The target is the FZ domain of mouse Frizzled-6.

Target sequence: HSLFTCEPITVPRCMKMTYNMTFFPNLMGHYDQGIAAVEMGHFLHLANLECSPNIEMFLCQAFIPTCTEQIHVVLPCRKLCEKIVSDCKKLMDTFGIRWPEELECNRLPHCDDT

Starting antibody Fv, numbered sequentially along each chain: VH: QVQLVQSGAEVKKPGASVKVSCKASGYTFTSYNINWVRQAPGQGLEWMGWIVPYDGRTNYAQKVQGRVTMTADTSTSTAYMDLRSLRSDDTAVYYCARNVFSYGNQGMDVWGQGTTVTVSS VL: DIVMTQTPLSLSVTPGQPASISCKSSQSLLFKEDNNMLYWYLQKPGQPPQLLIYKASNRASGVPDRFSGSGSGTDFTLKISRVEAEDVGIYYCMQMFEVPFTFGQGTKVEIK

The two are predicted to dock like this:
């Protein structure tokens, strides 16, 4: 796995994204898709509980980010993050599911630039 | 294949403590929370709390708050429930159960065999 | 705390006949539009509880199709279309809408 170069997505749950190439490290500092997939797995519970409609897309954008020719990480947008957190907060508290500090919504770009 | 195996029966006096273990196998221990549920003789089920093995966070039922400590050892894939200041009404079978949220199964899907704790004067 | 009330508390059923168990919660268990956080368990004699139904109406893996769950909000029902000898035990409903998770009192199902 080469850092900082585009590679095909190999994580099955993220193969339906609008992009097919990914780039590491991601925002959480993972160095390959294997590590990212394991860590993303801790949060897939929310997608399976259906607490927010776009949570799988959000998680894939964060953990398996799209690759661009400009060699920079394109992040999921803030409004999407805020909606997911708001929609899922009750279940996260009930089941002890943590939102990653690295994906705190205020660290994410505004949706209108993406 | 997925299995939770608990420690053996305990007989205790009032005021003592008991620590029940719950060893997980057949799955990634840190991916799923462990609940503790007890059942007094001839009675129904009572939830005691959960632990998040990933980071050690817990949530305890108010009835046992202050007397219970739940821990997880990720190196041995084992969860523990320590109940202190035992009373006769703590006599029960204590179960651990993993909580799962998967496509085909959600809830406390796998339970340990139970650990009988008898508190008698 | 959410109180879960089961009726009946005991049920004696001729083999092959249907059985029905009611579970009522003290507040709605409905999360969003479709997520009723209500679960059904069977505890056979001498065994730990086993999951039958999750989110009110979904059968857990390996559970026979004679078991079905229905209901929404505060009123839920477990039905066994034809009771078999292996179905003997105590049935519990449980909510996971909020902590503390709470169970109904249990319904003992017996043959005869």
């Amino acid at each position: 796995h080469s850092l900082f170069t585009c590679e095909p997505i190999t994580v099955p749950r993220c193969m339906k994204m609008t992009y097919n190439m990914t780039f590491f490290p991601n925002l959480m500092g993972h160095y390959d898709q294997g590590i990212a997939a394991v860590e993303m797995g801790h949060f897939l519970h929310l997608a399976n509980l259906e607490c927010s409609p776009n949570i799988e897309m959000f998680l894939c954008q964060a953990f398996i980010p799209t690759c661009t020719e400009q060699i920079h990480v394109v992040l999921p947008c803030r409004k999407l993050c805020e909606k997911i957190v708001s929609d899922c907060k009750k279940l996260m508290d009930t089941f002890g599911i943590r939102w990653p500090e690295e994906l705190e919504c205020n660290r994410l770009p505004h949706c209108d630039d993406t | 294949q997925v299995q939770l195996v608990q420690s053996g029966a305990e007989v205790k006096k009032p005021g003592a403590s008991v620590k029940v273990s719950c060893k997980a196998s057949g799955y990634t221990f840190t991916s799923y929370n462990i609940n503790w549920v007890r059942q007094a003789p001839g009675q129904g089920l009572e939830w005691m709390g959960w632990i998040v093995p990933y980071d050690g966070r817990t949530n305890y039922a108010q009835k046992v708050q202050g007397r219970v400590t739940m821990t997880a050892d990720t190196s041995t894939s084992t969860a523990y429930m320590d109940l202190r200041s035992l009373r006769s009404d703590d006599t029960a079978v204590y179960y651990c159960a993993r909580n799962v949220f998967s496509y085909g199964n959600q809830g406390m899907d796998v339970w340990g065999q139970g650990t009988t704790v008898t508190v008698s004067s | 705390d959410i109180v879960m009330t089961q009726t009946p508390l005991s049920l004696s059923v001729t083999p092959g006949q249907p059985a029905s168990i009611s579970c009522k919660s003290s507040q709605s268990l409905l999360f969003k539009e479709d997520n009723n956080m209500l679960y059904w368990y069977l505890q056979k004699p001498g065994q730990p509880p086993q999951l039958l139904i999750y989110k009110a109406s979904n059968r857990a893996s390996g559970v026979p199709d004679r078991f079905s769950g229905s209901g929404s909000g505060t009123d839920f029902t477990l039905k066994i279309s034809r009771v078999e000898a292996e179905d003997v035990g105590i049935y519990y409903c449980m909510q996971m809408f909020e902590v503390p998770f709470t169970f109904g009192q249990g319904t003992k199902v017996e043959i005869k």

All structures and binding changes here are computed predictions, not measurements.

## VL L29V

Q: Would VL L29V be considered an affinity-maturing change?

A: No, predicted affinity stays flat. Neither leucine nor the smaller valine makes lasting contact with the target from this CDR-L1 position. We keep the starting design.

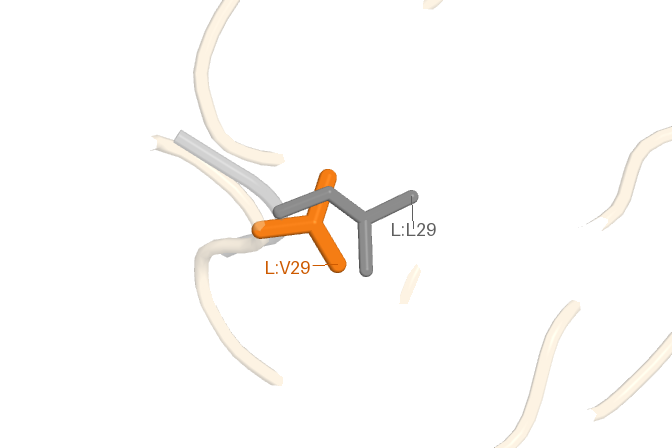
VL L29V is shown with the old side chain gray and the new one orange; target residues, blue in other close-ups, are too distant to draw. Here and below, any dashes link polar atoms that lie close in one sampled model; the discussion ignores those that don't recur across predictions.

## VH Q106E

Q: Would ordering VH Q106E give me a better binder than I have now?

A: No, the model predicts an equivalent binder. In CDR-H3, Gln106 hydrogen-bonds to the backbone of target Asn48, whereas glutamate finds no stable partner. That bond may be worth little, or new contacts elsewhere, including a salt bridge from VH Asp55 to target Arg98, may compensate. The mutation is set aside.

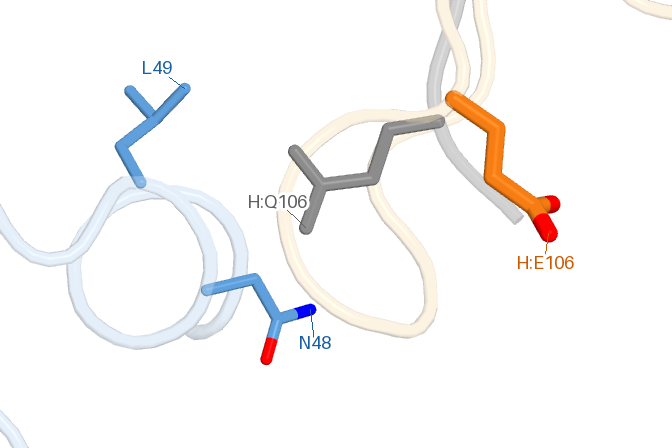
VH Q106E is shown with target Asn48 and Leu49.

## VH F101I

Q: Would you expect VH F101I to loosen this binder's hold on the target?

A: Yes, the predicted hold probably loosens. Phe101 in CDR-H3 rests against target His45, Leu49 and Phe95, while its backbone hydrogen-bonds to target Asn48. Isoleucine keeps Leu49 and Phe95 and reaches target Ile97, but gives up His45 and Asn48. A branched side chain may fill this space less well than a broad ring. We stay with the starting design.

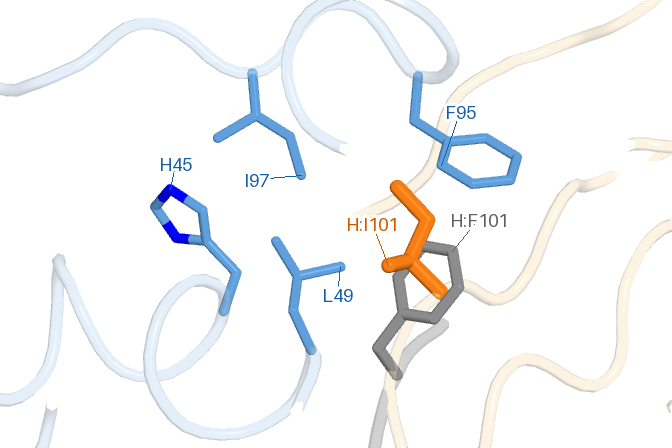
VH F101I is shown with target His45, Leu49, Phe95 and Ile97.

## VH R57L and VH F101I

Q: Would VH R57L together with VH F101I count as affinity maturation?

A: No, the pair erodes predicted affinity. In CDR-H2, Arg57 hydrogen-bonds to the backbone of target Gly96 but puts a positive charge near target Arg98. Leucine drops both bond and charge and lies against those residues. VH Ile101 this time loses target Leu49 and Asn48, and the salt bridge from VL Lys32 to target Asp87 disappears. The previous mutant makes F101I the likelier cause, though this pair cannot tell us what R57L does alone. Neither is kept.

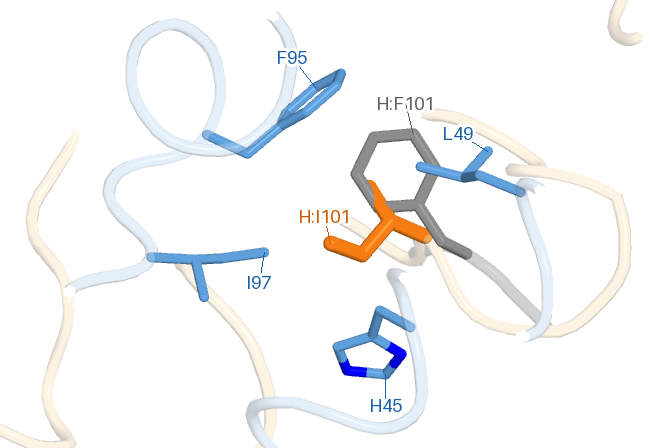
VH F101I, one of the paired mutations, is shown with target His45, Leu49, Phe95 and Ile97.

## VH Y32H

Q: If I order VH Y32H, do I get a better binder?

A: No, expect an equivalent one. Tyr32 in CDR-H1 only grazes target His45, and histidine merely brushes target His42 and His45. With so little contact, the choice of ring seems to matter little. Tyrosine stays.

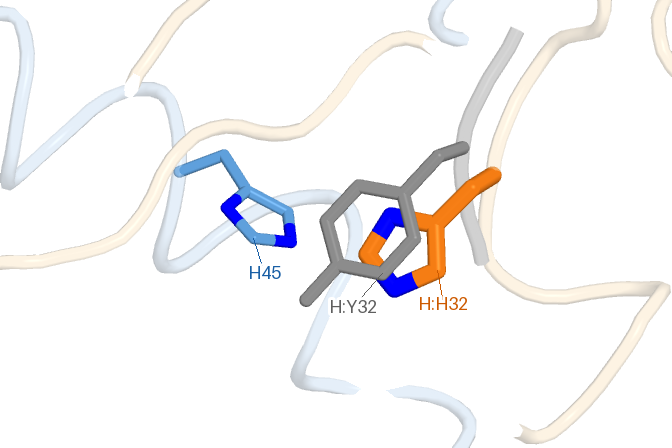
VH Y32H is shown beside target His45.

## VL F101L

Q: Would you expect VL F101L to loosen the hold?

A: Yes, the modelled hold loosens. This Phe101 belongs to CDR-L3 and presses against target Thr94 and Phe95 at the end of a helix. Leucine hardly reaches Thr94 and loses Phe95, suggesting that hydrophobic character is insufficient without the ring's reach. The starting design remains the best design so far.

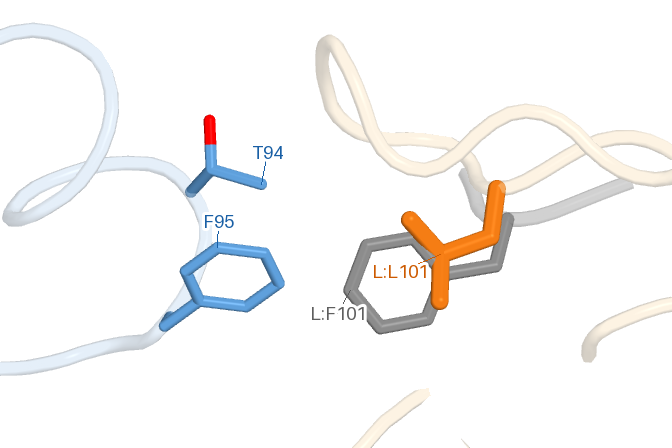
VL F101L is shown with target Thr94 and Phe95.

## VH S31Y and VH Q106N

Q: Would VH S31Y plus VH Q106N be considered affinity-maturing?

A: Yes, predicted affinity matures slightly. Ser31 in CDR-H1 offers only a backbone hydrogen bond to target His45. Tyrosine retains it, lies along target Val38, Gly41 and His42, and hydrogen-bonds to the Val38 backbone. Glycine has no side chain, so it plausibly leaves room on this helix for a ring.

VH Asn106 loses the glutamine's bond to target Asn48 and gains no replacement. The contacts point toward the tyrosine, but neither mutation is tested alone, so the gain belongs to the pair. Both are carried forward.

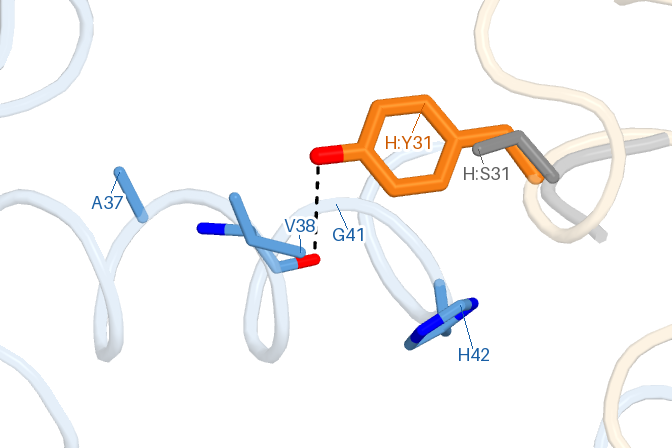
VH S31Y is shown with target Ala37, Val38, Gly41 and His42.

## VH N106E

Q: Would ordering VH N106E improve on the best design so far?

A: No, the binder is computed to be equivalent. Neither asparagine nor glutamate engages the target consistently from this CDR-H3 position. Together with the earlier Q106E mutant, this suggests a site that tolerates several polar side chains. We keep VH Asn106.

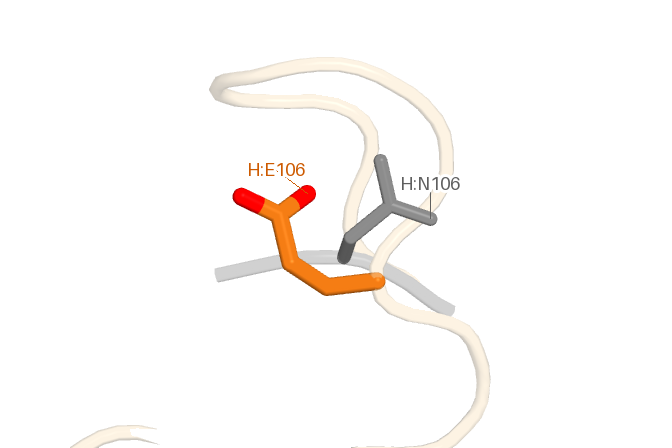
VH N106E is shown with no target residue near enough to draw.

## VH R57L

Q: Would you expect VH R57L on its own to loosen the hold?

A: No, it slightly tightens the predicted hold. Arginine and leucine both lie against target Gly96 and Arg98. Leucine sacrifices the hydrogen bond to the Gly96 backbone but removes a positive charge beside Arg98. Relief of that repulsion plausibly outweighs the lost bond. VH Leu57 joins the best design so far, which shows how a useful mutation can be hidden in an unfavorable pair.

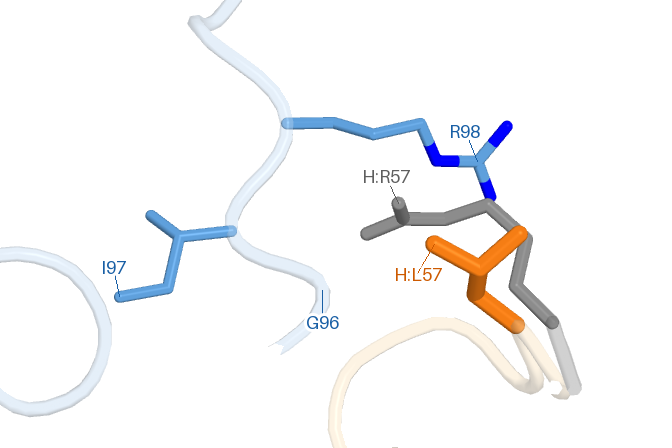
VH R57L is shown with target Gly96, Ile97 and Arg98.

## VH L57R and VL K32G

Q: Would VH L57R combined with VL K32G mature affinity?

A: No, computed affinity erodes. VH Arg57 recovers its bond to the target Gly96 backbone but loses leucine's contact with target Arg98. In CDR-L1, glycine removes the salt bridge from Lys32 to target Asp87. Undoing the previous gain probably explains part of the decline. The share due to K32G is uncertain, especially since the VH N106E mutant loses the same bridge without a net cost. Neither mutation is retained.

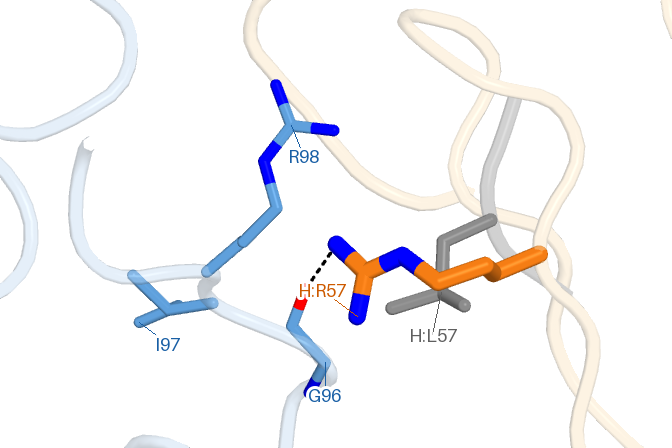
VH L57R is shown with target Gly96, Ile97 and Arg98.

## VL M37F

Q: Would ordering VL M37F give me a better binder than I have now?

A: Yes, a better binder is predicted. Met37 in CDR-L1 contacts only target Phe95, while phenylalanine also reaches target Leu49 and Leu91. These residues form a hydrophobic patch spanning neighboring helices, and a wide, rigid ring likely covers it more fully than flexible methionine. VL Phe37 is carried forward.

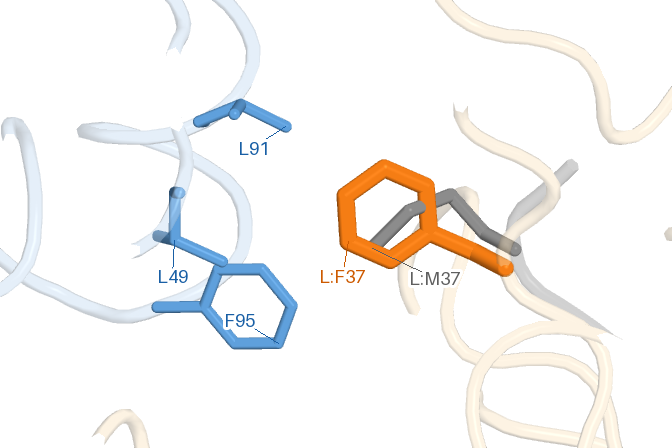
VL M37F is shown with target Leu49, Leu91 and Phe95.

## VH F101I in the current design

Q: With VL Phe37 in place, would you expect VH F101I to loosen the hold?

A: Yes, the predicted hold loosens greatly. VH Ile101 touches target His45 and Ile97 and bonds to His45 through its backbone. It loses the phenylalanine's contacts with target Leu49 and Phe95, along with the bond to target Asn48. The added VL ring apparently cannot stand in for the VH ring on this patch. We keep VH Phe101.

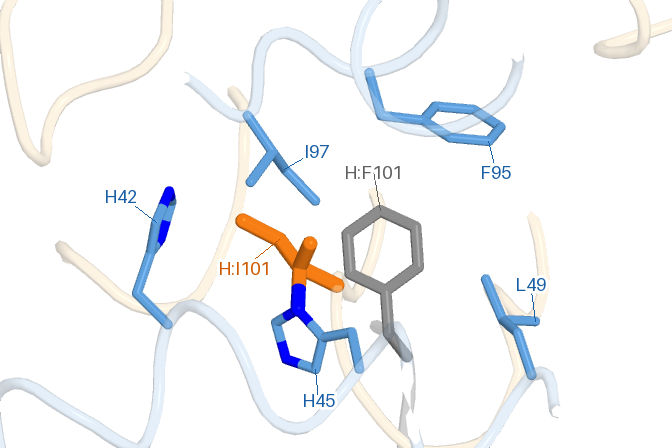
VH F101I is shown with target His42, His45, Leu49, Phe95 and Ile97.

## VL F97D

Q: Would VL F97D qualify as an affinity-maturing change?

A: No, modelled affinity stays flat. Phe97 in CDR-L3 leans on target Lys90 and hydrogen-bonds to it through the backbone. Aspartate substitutes a salt bridge. Lysine offers both a hydrocarbon stem and a charged tip, and engaging either way seems about equally useful here. VL Phe97 stays.

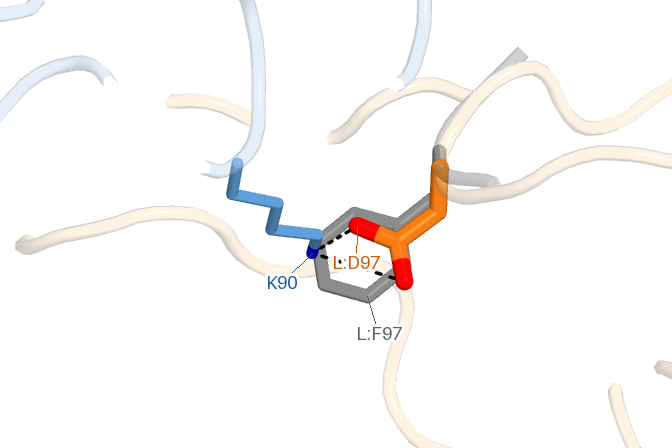
VL F97D is shown beside target Lys90.

## VH Y31H and VH V52T

Q: Would I get a better binder by ordering VH Y31H with VH V52T?

A: No, the prediction is an equivalent binder. VH His31 keeps the contact with target Gly41 and the backbone bond to target His45, trading packing against His45 for a bond to the target Val38 backbone. In CDR-H2, Val52 sits against target Gly96, whereas threonine only skims target His42, Phe95 and Gly96. Both mutations may be neutral, or their effects may cancel. Neither is adopted.

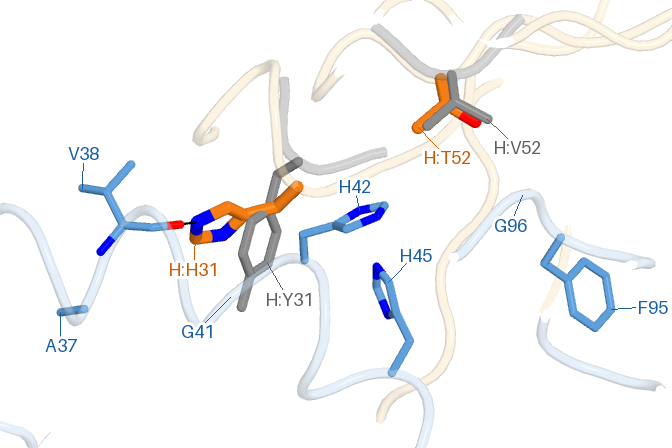
VH Y31H and VH V52T are shown with target residues including Val38, Gly41, His42, His45, Phe95 and Gly96.

## VH F101I and VL F97L

Q: Would you expect VH F101I with VL F97L to loosen the hold?

A: Yes, it loosens in the model. VL Leu97 still rests on target Lys90, while its backbone bond moves to target Thr94. VH Ile101 keeps all the phenylalanine's partners and adds a backbone bond to target His45, so the local contacts do not explain the decline. Elsewhere, VH Tyr32 and Tyr54 lose some packing. The two mutations cannot be separated here, but every mutant containing VH Ile101 trends downward, suggesting that the ring fits better even when the partners are the same. Neither is kept.

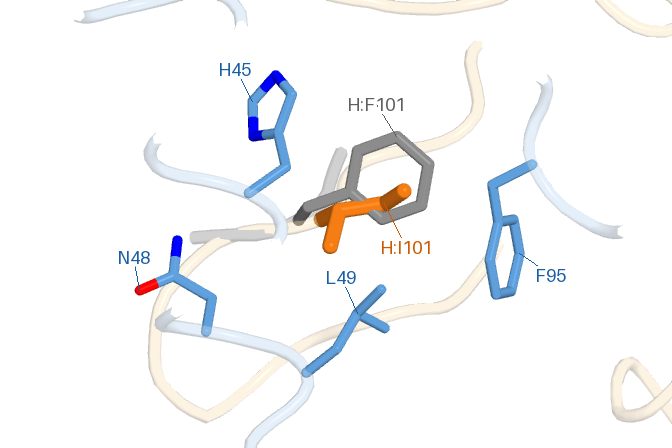
VH F101I is shown with target His45, Asn48, Leu49 and Phe95.

## The resulting design

The overall best design carries VH S31Y, VH R57L, VH Q106N and VL M37F, and is predicted to bind far better than the start, with a confidently modelled interface.

Final sequence: VH: QVQLVQSGAEVKKPGASVKVSCKASGYTFTYYNINWVRQAPGQGLEWMGWIVPYDGLTNYAQKVQGRVTMTADTSTSTAYMDLRSLRSDDTAVYYCARNVFSYGNNGMDVWGQGTTVTVSS VL: DIVMTQTPLSLSVTPGQPASISCKSSQSLLFKEDNNFLYWYLQKPGQPPQLLIYKASNRASGVPDRFSGSGSGTDFTLKISRVEAEDVGIYYCMQMFEVPFTFGQGTKVEIK

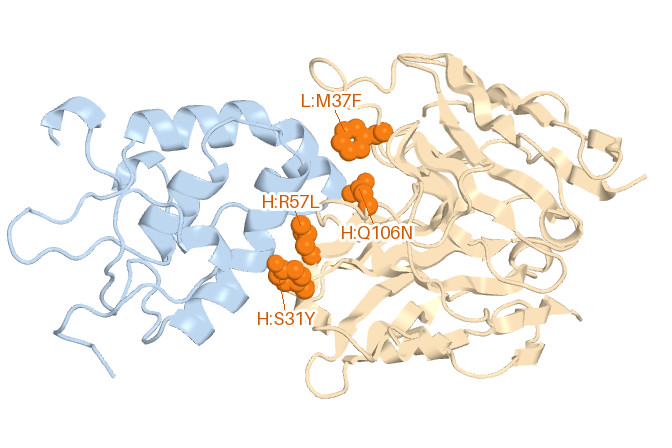
The final complex is shown with the target pale blue, the binder pale orange and the side chains that differ from the start as orange spheres.

So what does this target want? The predictions favor aromatic coverage of target Leu49, Leu91, Thr94 and Phe95, supplied by VH Phe101, VL Phe37 and VL Phe101. VH Asn33, Trp50 and Tyr54 and VL Phe31 also contact the target in both the starting and final designs, though no mutant tests them.

Near target Arg98, the predictions favor uncharged leucine at VH 57, with VH Asp55 providing the opposite charge. Beside target Gly41, a polar ring at VH 31 appears suitable, although tyrosine and histidine are each tested only in paired mutants. VH 106 accepts several polar residues, and VL 97 accepts either phenylalanine or aspartate against target Lys90.

The predictions argue against restoring arginine at VH 57 and, above all, against replacing either chain's Phe101 with a smaller aliphatic side chain.